How does a binder hold on to a surface where greasy and charged side chains sit side by side? This site on a bacterial DUF488 family protein mixes aromatic and aliphatic residues with aspartates, glutamates, lysines and an arginine, spread over loops, strands and helices. Covering the greasy parts takes water away from their polar neighbors, which then need new partners.

The target sequence: MSVKTKCVYDEAEPDDGFRLLVMRFWPRGVRKDRVDGWEKELGAPKDLIKDWKSGAITWAEFSKRYRTAMREQQGKIAELAERANKETITLLCSCREGNRCHRFLLKKLIAKSG

The starting binder, a nanobody: QVQLQESGGGLVQAGDSLRLSCTTSGSTSGILIMGWFRQAPGEEREFGASITWGGRTYYADSVKGRFTISRDNAKNTVYLQMNSLKAEDTAVYYCAASSSFLFRRTESIDYWGQGTQVTVSS

Computed backbone of the complex, before any changes:
Amino acid sequence: MSVKTKCVYDEAEPDDGFRLLVMRFWPRGVRKDRVDGWEKELGAPKDLIKDWKSGAITWAEFSKRYRTAMREQQGKIAELAERANKETITLLCSCREGNRCHRFLLKKLIAKSG
Amino acid sequence: QVQLQESGGGLVQAGDSLRLSCTTSGSTSGILIMGWFRQAPGEEREFGASITWGGRTYYADSVKGRFTISRDNAKNTVYLQMNSLKAEDTAVYYCAASSSFLFRRTESIDYWGQGTQVTVSS
Repeated sequence: MSVKTKCVYDEAEPDDGFRLLVMRFWPRGVRKDRVDGWEKELGAPKDLIKDWKSGAITWAEFSKRYRTAMREQQGKIAELAERANKETITLLCSCREGNRCHRFLLKKLIAKSG
Repeated sequence: QVQLQESGGGLVQAGDSLRLSCTTSGSTSGILIMGWFRQAPGEEREFGASITWGGRTYYADSVKGRFTISRDNAKNTVYLQMNSLKAEDTAVYYCAASSSFLFRRTESIDYWGQGTQVTVSS
């Protein structure tokens, strides 16, 4: 299974495989040829991002709410796990902070589903 | 507001080639993946081929090596070159568009064309 995580503004590399944008909204300044697919429902909900960026919640609370929202996406996550056994999938979002982004939580959810 | 228009279908003999085209009109901002499904009489609509905006391609095993998908983004057009056609390729071919990585599944398709008939006589 091969799942990578990357900021969408970082350079695309040949070994990224299928580049999948996982955001509710299309990020500013990103051209369509930079991504292969877009799964809005795998992005963090807008209100959850707002609460996190405002400092209203901890990362632990963000993580719980994101995982709860992803319960509705179990089918897509299982399909990603299957596809990641056949080709690399790179999960993209616009967050530049290293390990505090929903893309890392989603990577773990995909690994658990496999 | 998005419409897909197929062309190029017809009646050919086994071993022949045929080229399908699909042109998109309307807003394309949410469309990243385009491709082709086909439906033989009495069968479910099945995935044939897809191409991402940047040119990454995927094929069903049944057509790999015989069919080639390509796109011209300036014309909003996707092409399916079908070589070495077989009687089992007889089907209605549907253009499809979506942003979903689940493109292989019909329920993940956002837009469908009307279909074009391809008939391969032996």

Residues are numbered sequentially along each chain, without an antibody numbering scheme, and mutations are always in the binder. All structures and binding changes here are computer predictions, not measurements. Each mutant is built on the running best and compared with it, beginning with the starting nanobody.

What happens when W53I in CDR2 is combined with S100G and L102I in CDR3? The mutant ranks far lower. In the starting binder, W53 lies against target K32 and D33, S100 hydrogen-bonds to target E39, and L102 touches target K76 and E79. Glycine has no hydroxyl to offer E39, and both isoleucines branch close to the backbone. The mutant cannot be placed reliably on the target, so the loss can't be traced to one mutation.

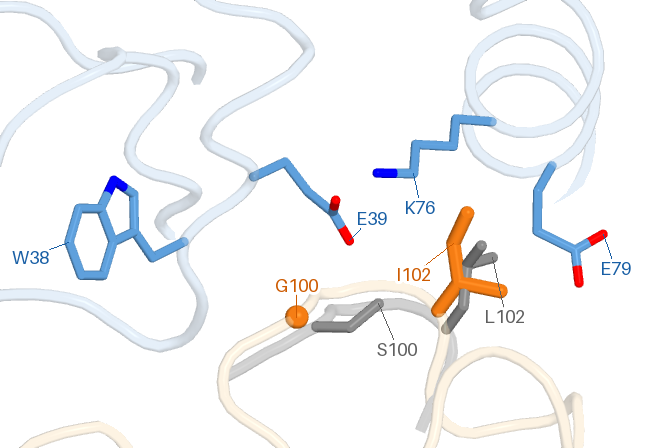
L102I and S100G near target W38, E39, K76 and E79, with old side chains in gray, new ones in orange and target residues in blue. Only one of the repeated predictions is pictured each time, with dashes for its possible hydrogen bonds; the discussion ignores those that don't recur across predictions.

How do I33R in CDR1 and Y58D in CDR2 fare? They underperform badly in silico, with no trustworthy binding geometry. Binder I33 only grazes target F18 and D36, but Y58 rests its ring on target F18 and hydrogen-bonds to target E87. Aspartate removes the ring and would put a negative charge near that glutamate, a plausible cost, though the bulky new arginine may also contribute.

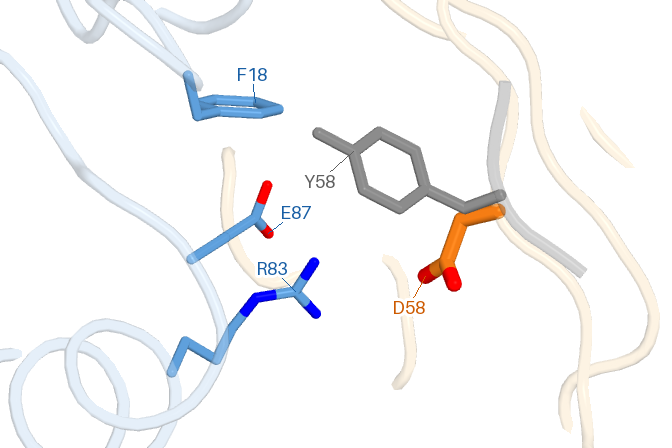
Y58D with target F18, R83 and E87.

What about a positive charge there, Y58K, together with I31E in CDR1? The calculation strongly disfavors this pair and finds no dependable pose. Lysine could in principle pair with target E87, but it lacks a flat face for target F18. Binder I31 bonds to target K32 through its backbone, which glutamate could also do. Both mutants that replace Y58 drop sharply, suggesting that the ring matters, although neither tests it alone.

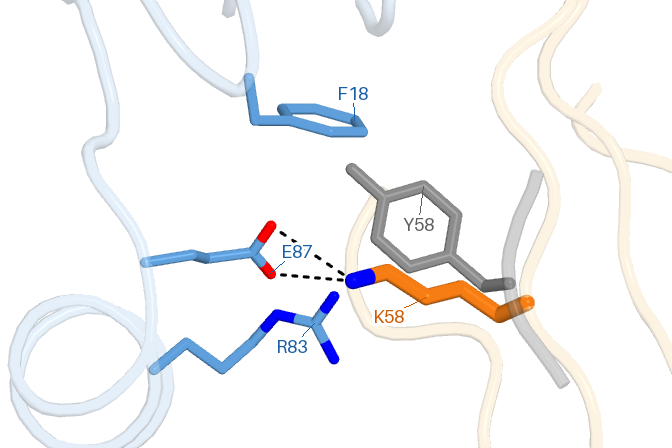
Y58K with target F18, R83 and E87.

What comes of T52R in CDR2 plus R105N in CDR3? This mutant lands far below the running best, and its placement is uncertain. Binder T52 sits against target D36 and hydrogen-bonds to it, while R105 forms a salt bridge with target E79. Arginine complements aspartate in charge, but it may be too long for a spot that threonine already spans. Asparagine also gives up the bridge, so the causes can't be separated.

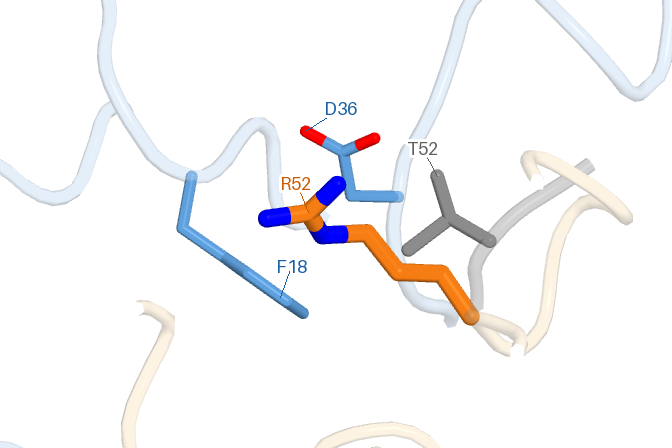
T52R with target F18 and D36.

What if two side chains shrink, with I31V and W53S? The mutant ranks higher and becomes the running best. Binder V31 keeps the backbone hydrogen bond to target K32. S53 still touches target K32 but no longer reaches D33, and binder F101 loses contact with target L20. The gain is next door, where binder G54 forms a backbone-to-backbone hydrogen bond with target V35. Removing the large indole may let CDR2 settle closer to this target loop.

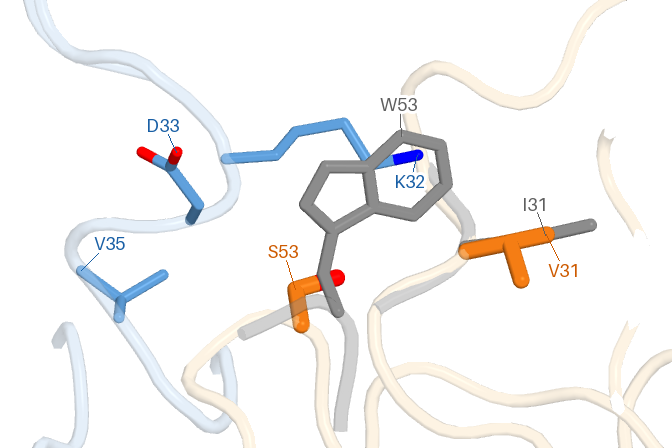
W53S and I31V with target K32, D33 and V35.

Can leucine and phenylalanine trade places, as L32F in CDR1 and F101L in CDR3? The swap underperforms in silico. Binder F32 touches the same target residues as leucine did: W26, K32, V35, G37 and W38. At binder position 101, leucine keeps target F18 and L80 and picks up L20, but loses target E79 and the backbone hydrogen bond to E39. Binder S53 gains hydrogen bonds to the backbone of target K32 and V35. The losses at 101 are a possible cause, though a poorer fit at 32 can't be excluded.

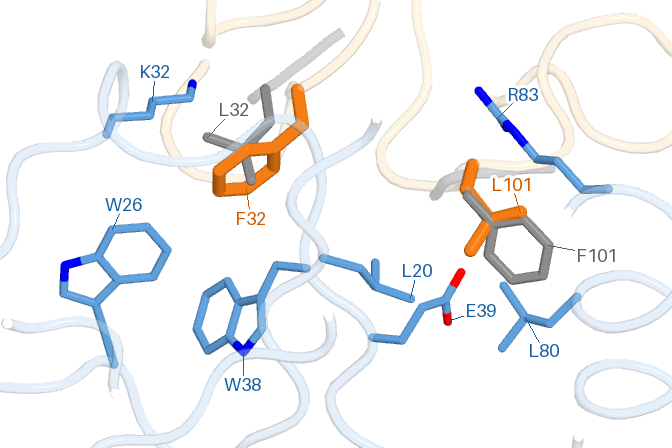
F101L and L32F with target L20, W26, K32, W38, E39, L80 and R83.

Where do S53T and R105P leave the design? Much lower in the ranking. Binder T53 still touches target K32, and it hydrogen-bonds to the backbone of K32 and V35. P105 has no lasting contact, but the neighboring binder R104 takes over the salt bridge to target E79. These contacts don't explain so large a drop. Proline may restrict the shape of CDR3 unfavorably.

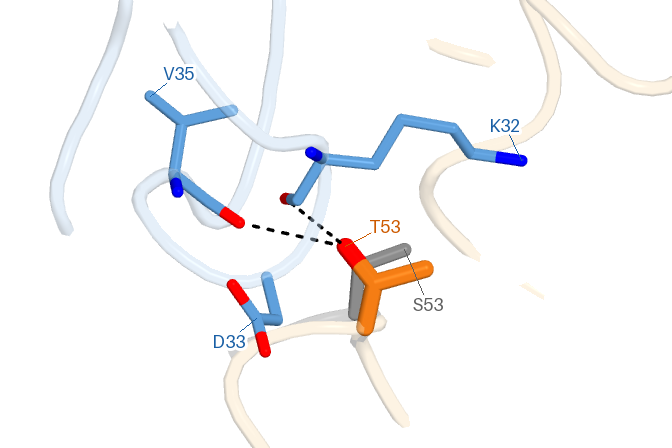
S53T with target K32, D33 and V35.

What do L32P and F101P do together? They are heavily disfavored, and no convincing complex emerges. Binder L32 covers the patch around target W26 and W38, while F101 reaches target F18 and L80 and uses its backbone to bond with target E39 and R83. Proline has much less reach and no backbone NH to donate, so the pair probably disrupts both hydrophobic contacts at once.

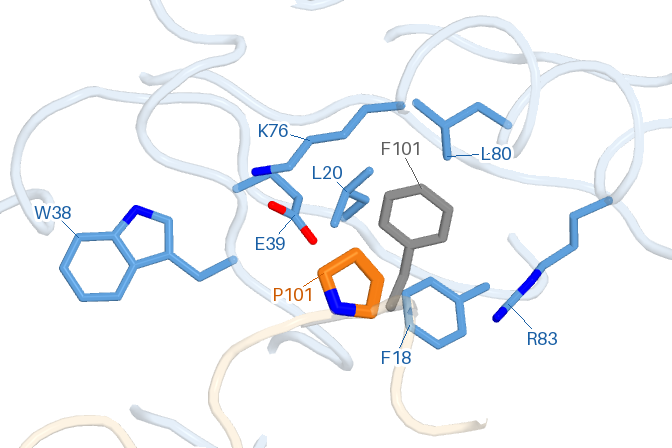
F101P laid onto the earlier design's pose, with target F18, L20, W38, E39, K76, L80 and R83.

How about T57L in CDR2 and E107S in CDR3? This mutant outperforms the running best in silico and replaces it. Neither position makes steady contact with the target, before or after. Elsewhere, binder S99 gains a hydrogen bond to the backbone of target W38, and F101 regains target L20. The effect looks indirect, perhaps through loop positioning or the removal of a negative charge from a binder facing several carboxylates.

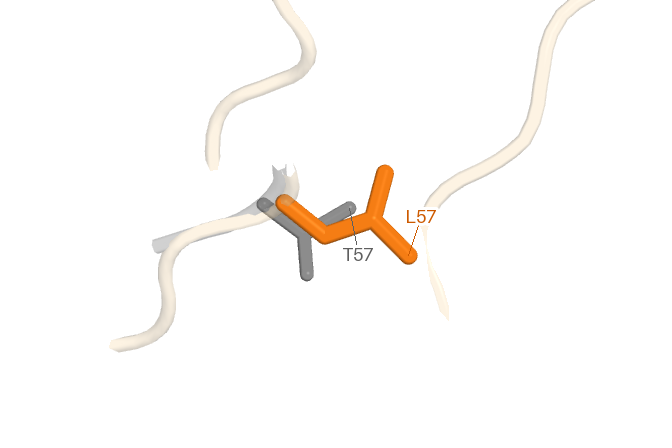
T57L, with no target residue close enough to be drawn.

What follows from three CDR3 mutations, S98G, R105Q and S108A? The calculation favors them, and all three are carried forward. Binder positions 98 and 108 have no steady target contact in either form. R105 had a salt bridge with target E79, whereas Q105 only brushes it. The contacts don't account for the gain, but they suggest that this bridge is dispensable, as ion pairs open to water often are.

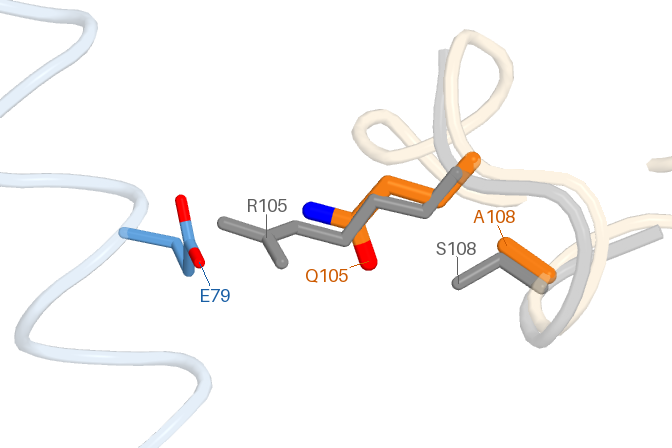
R105Q and S108A with target E79.

How does the design respond to L32Q and S53I? It ranks lower. Binder Q32 hydrogen-bonds to the backbone of target K32 and V35, but its packing shrinks to target W26 and G37. I53 reaches target D33 while giving up the hydrogen bonds serine made to the target backbone, and binder G54 loses its bond to target V35. New contacts from binder T28 to target K32 and from F101 to target K76 don't compensate. The mutant seems to put polar and greasy groups each where the other fits better.

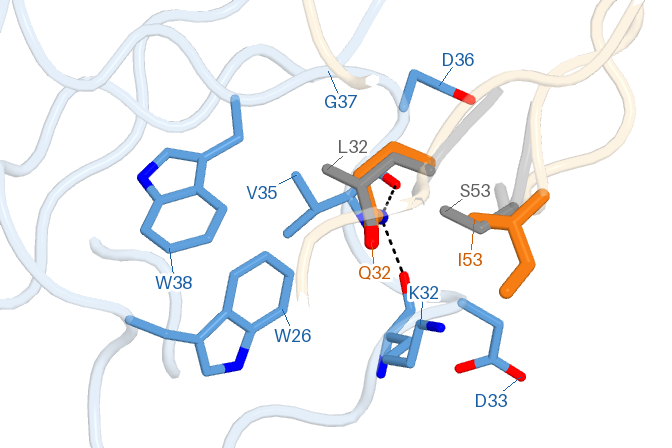
L32Q and S53I with target W26, K32, D33, V35, D36, G37 and W38.

And L32M with S99Y in CDR3? The pair is disfavored by the calculation. Although methionine is hydrophobic, binder M32 keeps none of leucine's steady contacts. Y99 only skims target W38 and E39, without the backbone-to-backbone bond that S99 made to W38. Binder F101 also trades target L20 for K76. The large tyrosine may push the loops off this surface, or flexible methionine may fit it poorly.

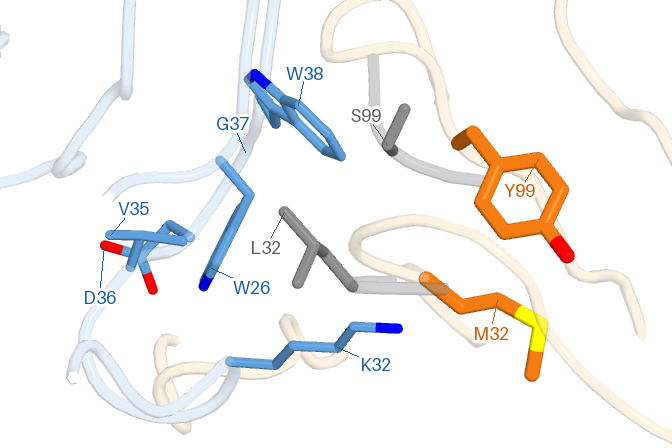
L32M and S99Y with target W26, K32, V35, D36, G37 and W38.

What is the effect of S29L in CDR1 alongside S53I and S99G? The mutant falls far down the ranking. Binder L29 loses serine's faint contact with target K32, while G99 preserves the backbone bond to target W38. I53 lies along target K32, V35, D36 and G37, replacing serine's hydrogen bonds with a backbone bond to D36. Meanwhile, binder T28 and V31 lose their backbone bonds to target K32, though V31 now rests against it, and L32 loses target W26. CDR1 appears to have shifted, which may outweigh the new packing.

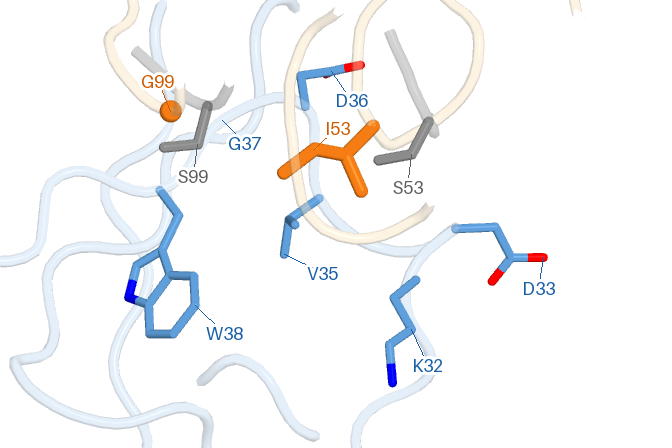
S53I and S99G with target K32, D33, V35, D36, G37 and W38.

Where does L32Y paired with S53V rank? Far below the running best. Binder Y32 touches the same target residues as leucine, and F101 adds target K76. V53 contacts target K32 and D33 but has no hydroxyl for the backbone of K32 and V35. Those lost bonds may be part of the cost, and the larger ring at 32 may be another: touching the same neighbors doesn't guarantee an equally good fit.

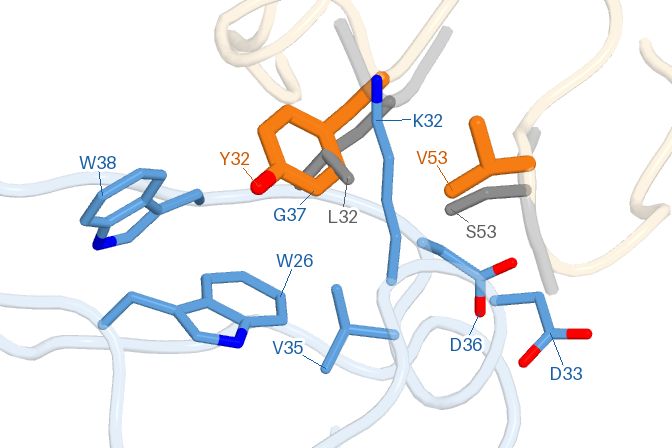
L32Y and S53V with target W26, K32, D33, V35, D36, G37 and W38.

How do S99D and F101M compare with the running best? They underperform it in silico. Binder D99 retains the backbone bond to target W38. M101 keeps the backbone bonds to target E39 and R83 and most of the packing, but loses target E79, as leucine did. A phenyl ring may fill this space better, and the aspartate may be unwelcome near target E39.

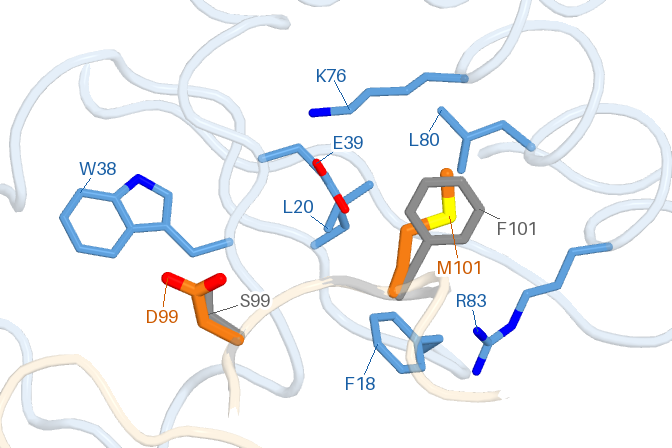
F101M and S99D with target F18, L20, W38, E39, K76, L80 and R83.

What happens with M34E in CDR1 and Q105R in CDR3? The ranking is essentially unchanged, and the running best stays. Binder position 34 has no steady target contact with either side chain. R105 restores the salt bridge to target E79 without any evident benefit. That again suggests the bridge adds little, unless M34E hides a gain.

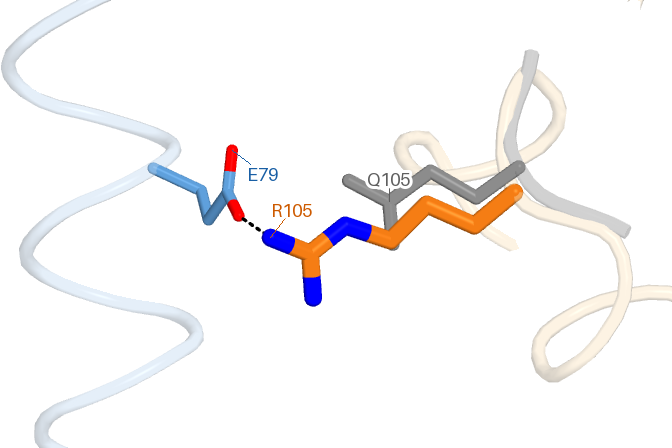
Q105R with target E79.

The best design overall carries I31V, W53S, T57L, S98G, R105Q, E107S and S108A. It ranks far higher than the starting nanobody, and its predicted interface is confident.

Its sequence: QVQLQESGGGLVQAGDSLRLSCTTSGSTSGVLIMGWFRQAPGEEREFGASITSGGRLYYADSVKGRFTISRDNAKNTVYLQMNSLKAEDTAVYYCAAGSSFLFRQTSAIDYWGQGTQVTVSS

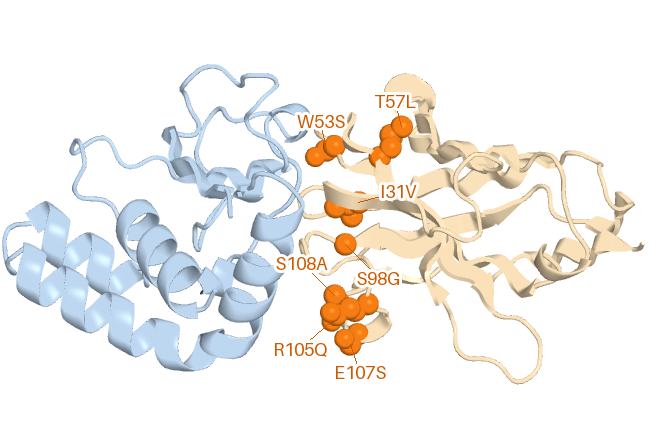
The whole final complex, with the target in pale blue, the binder in pale orange and side chains that differ from the start as orange spheres.

What does this target want from a binder? Every mutant combines changes, so preferences at single positions are inferences. The predictions favor two hydrophobic anchors: leucine at binder position 32, against target W26, V35 and W38, and phenylalanine at 101, against target F18, L20 and L80. They also favor keeping binder Y58, with a ring for target F18 and a hydroxyl for E87.

Around these, the predictions favor small polar side chains and close backbone contact. Binder S53 and G54 bond to the target backbone at K32 and V35, S99 pairs with the backbone of target W38, and T52 and S100 meet the carboxylates of target D36 and E39. The backbones of binder T28 and V31 hold target K32. Binder R56, which is never varied, bonds to target G17 and forms a salt bridge with E87.

The mutants the calculation disfavors suggest what to avoid: replacing either anchor, even with another hydrophobic residue, putting prolines in the contact loops, placing a charge at 52 or 58, and using a bulky or greasy side chain at 53. A salt bridge to target E79 appears optional. The predictions reward a close fit to the target's hydrophobic patches and exposed backbone more consistently than they reward matching its charges.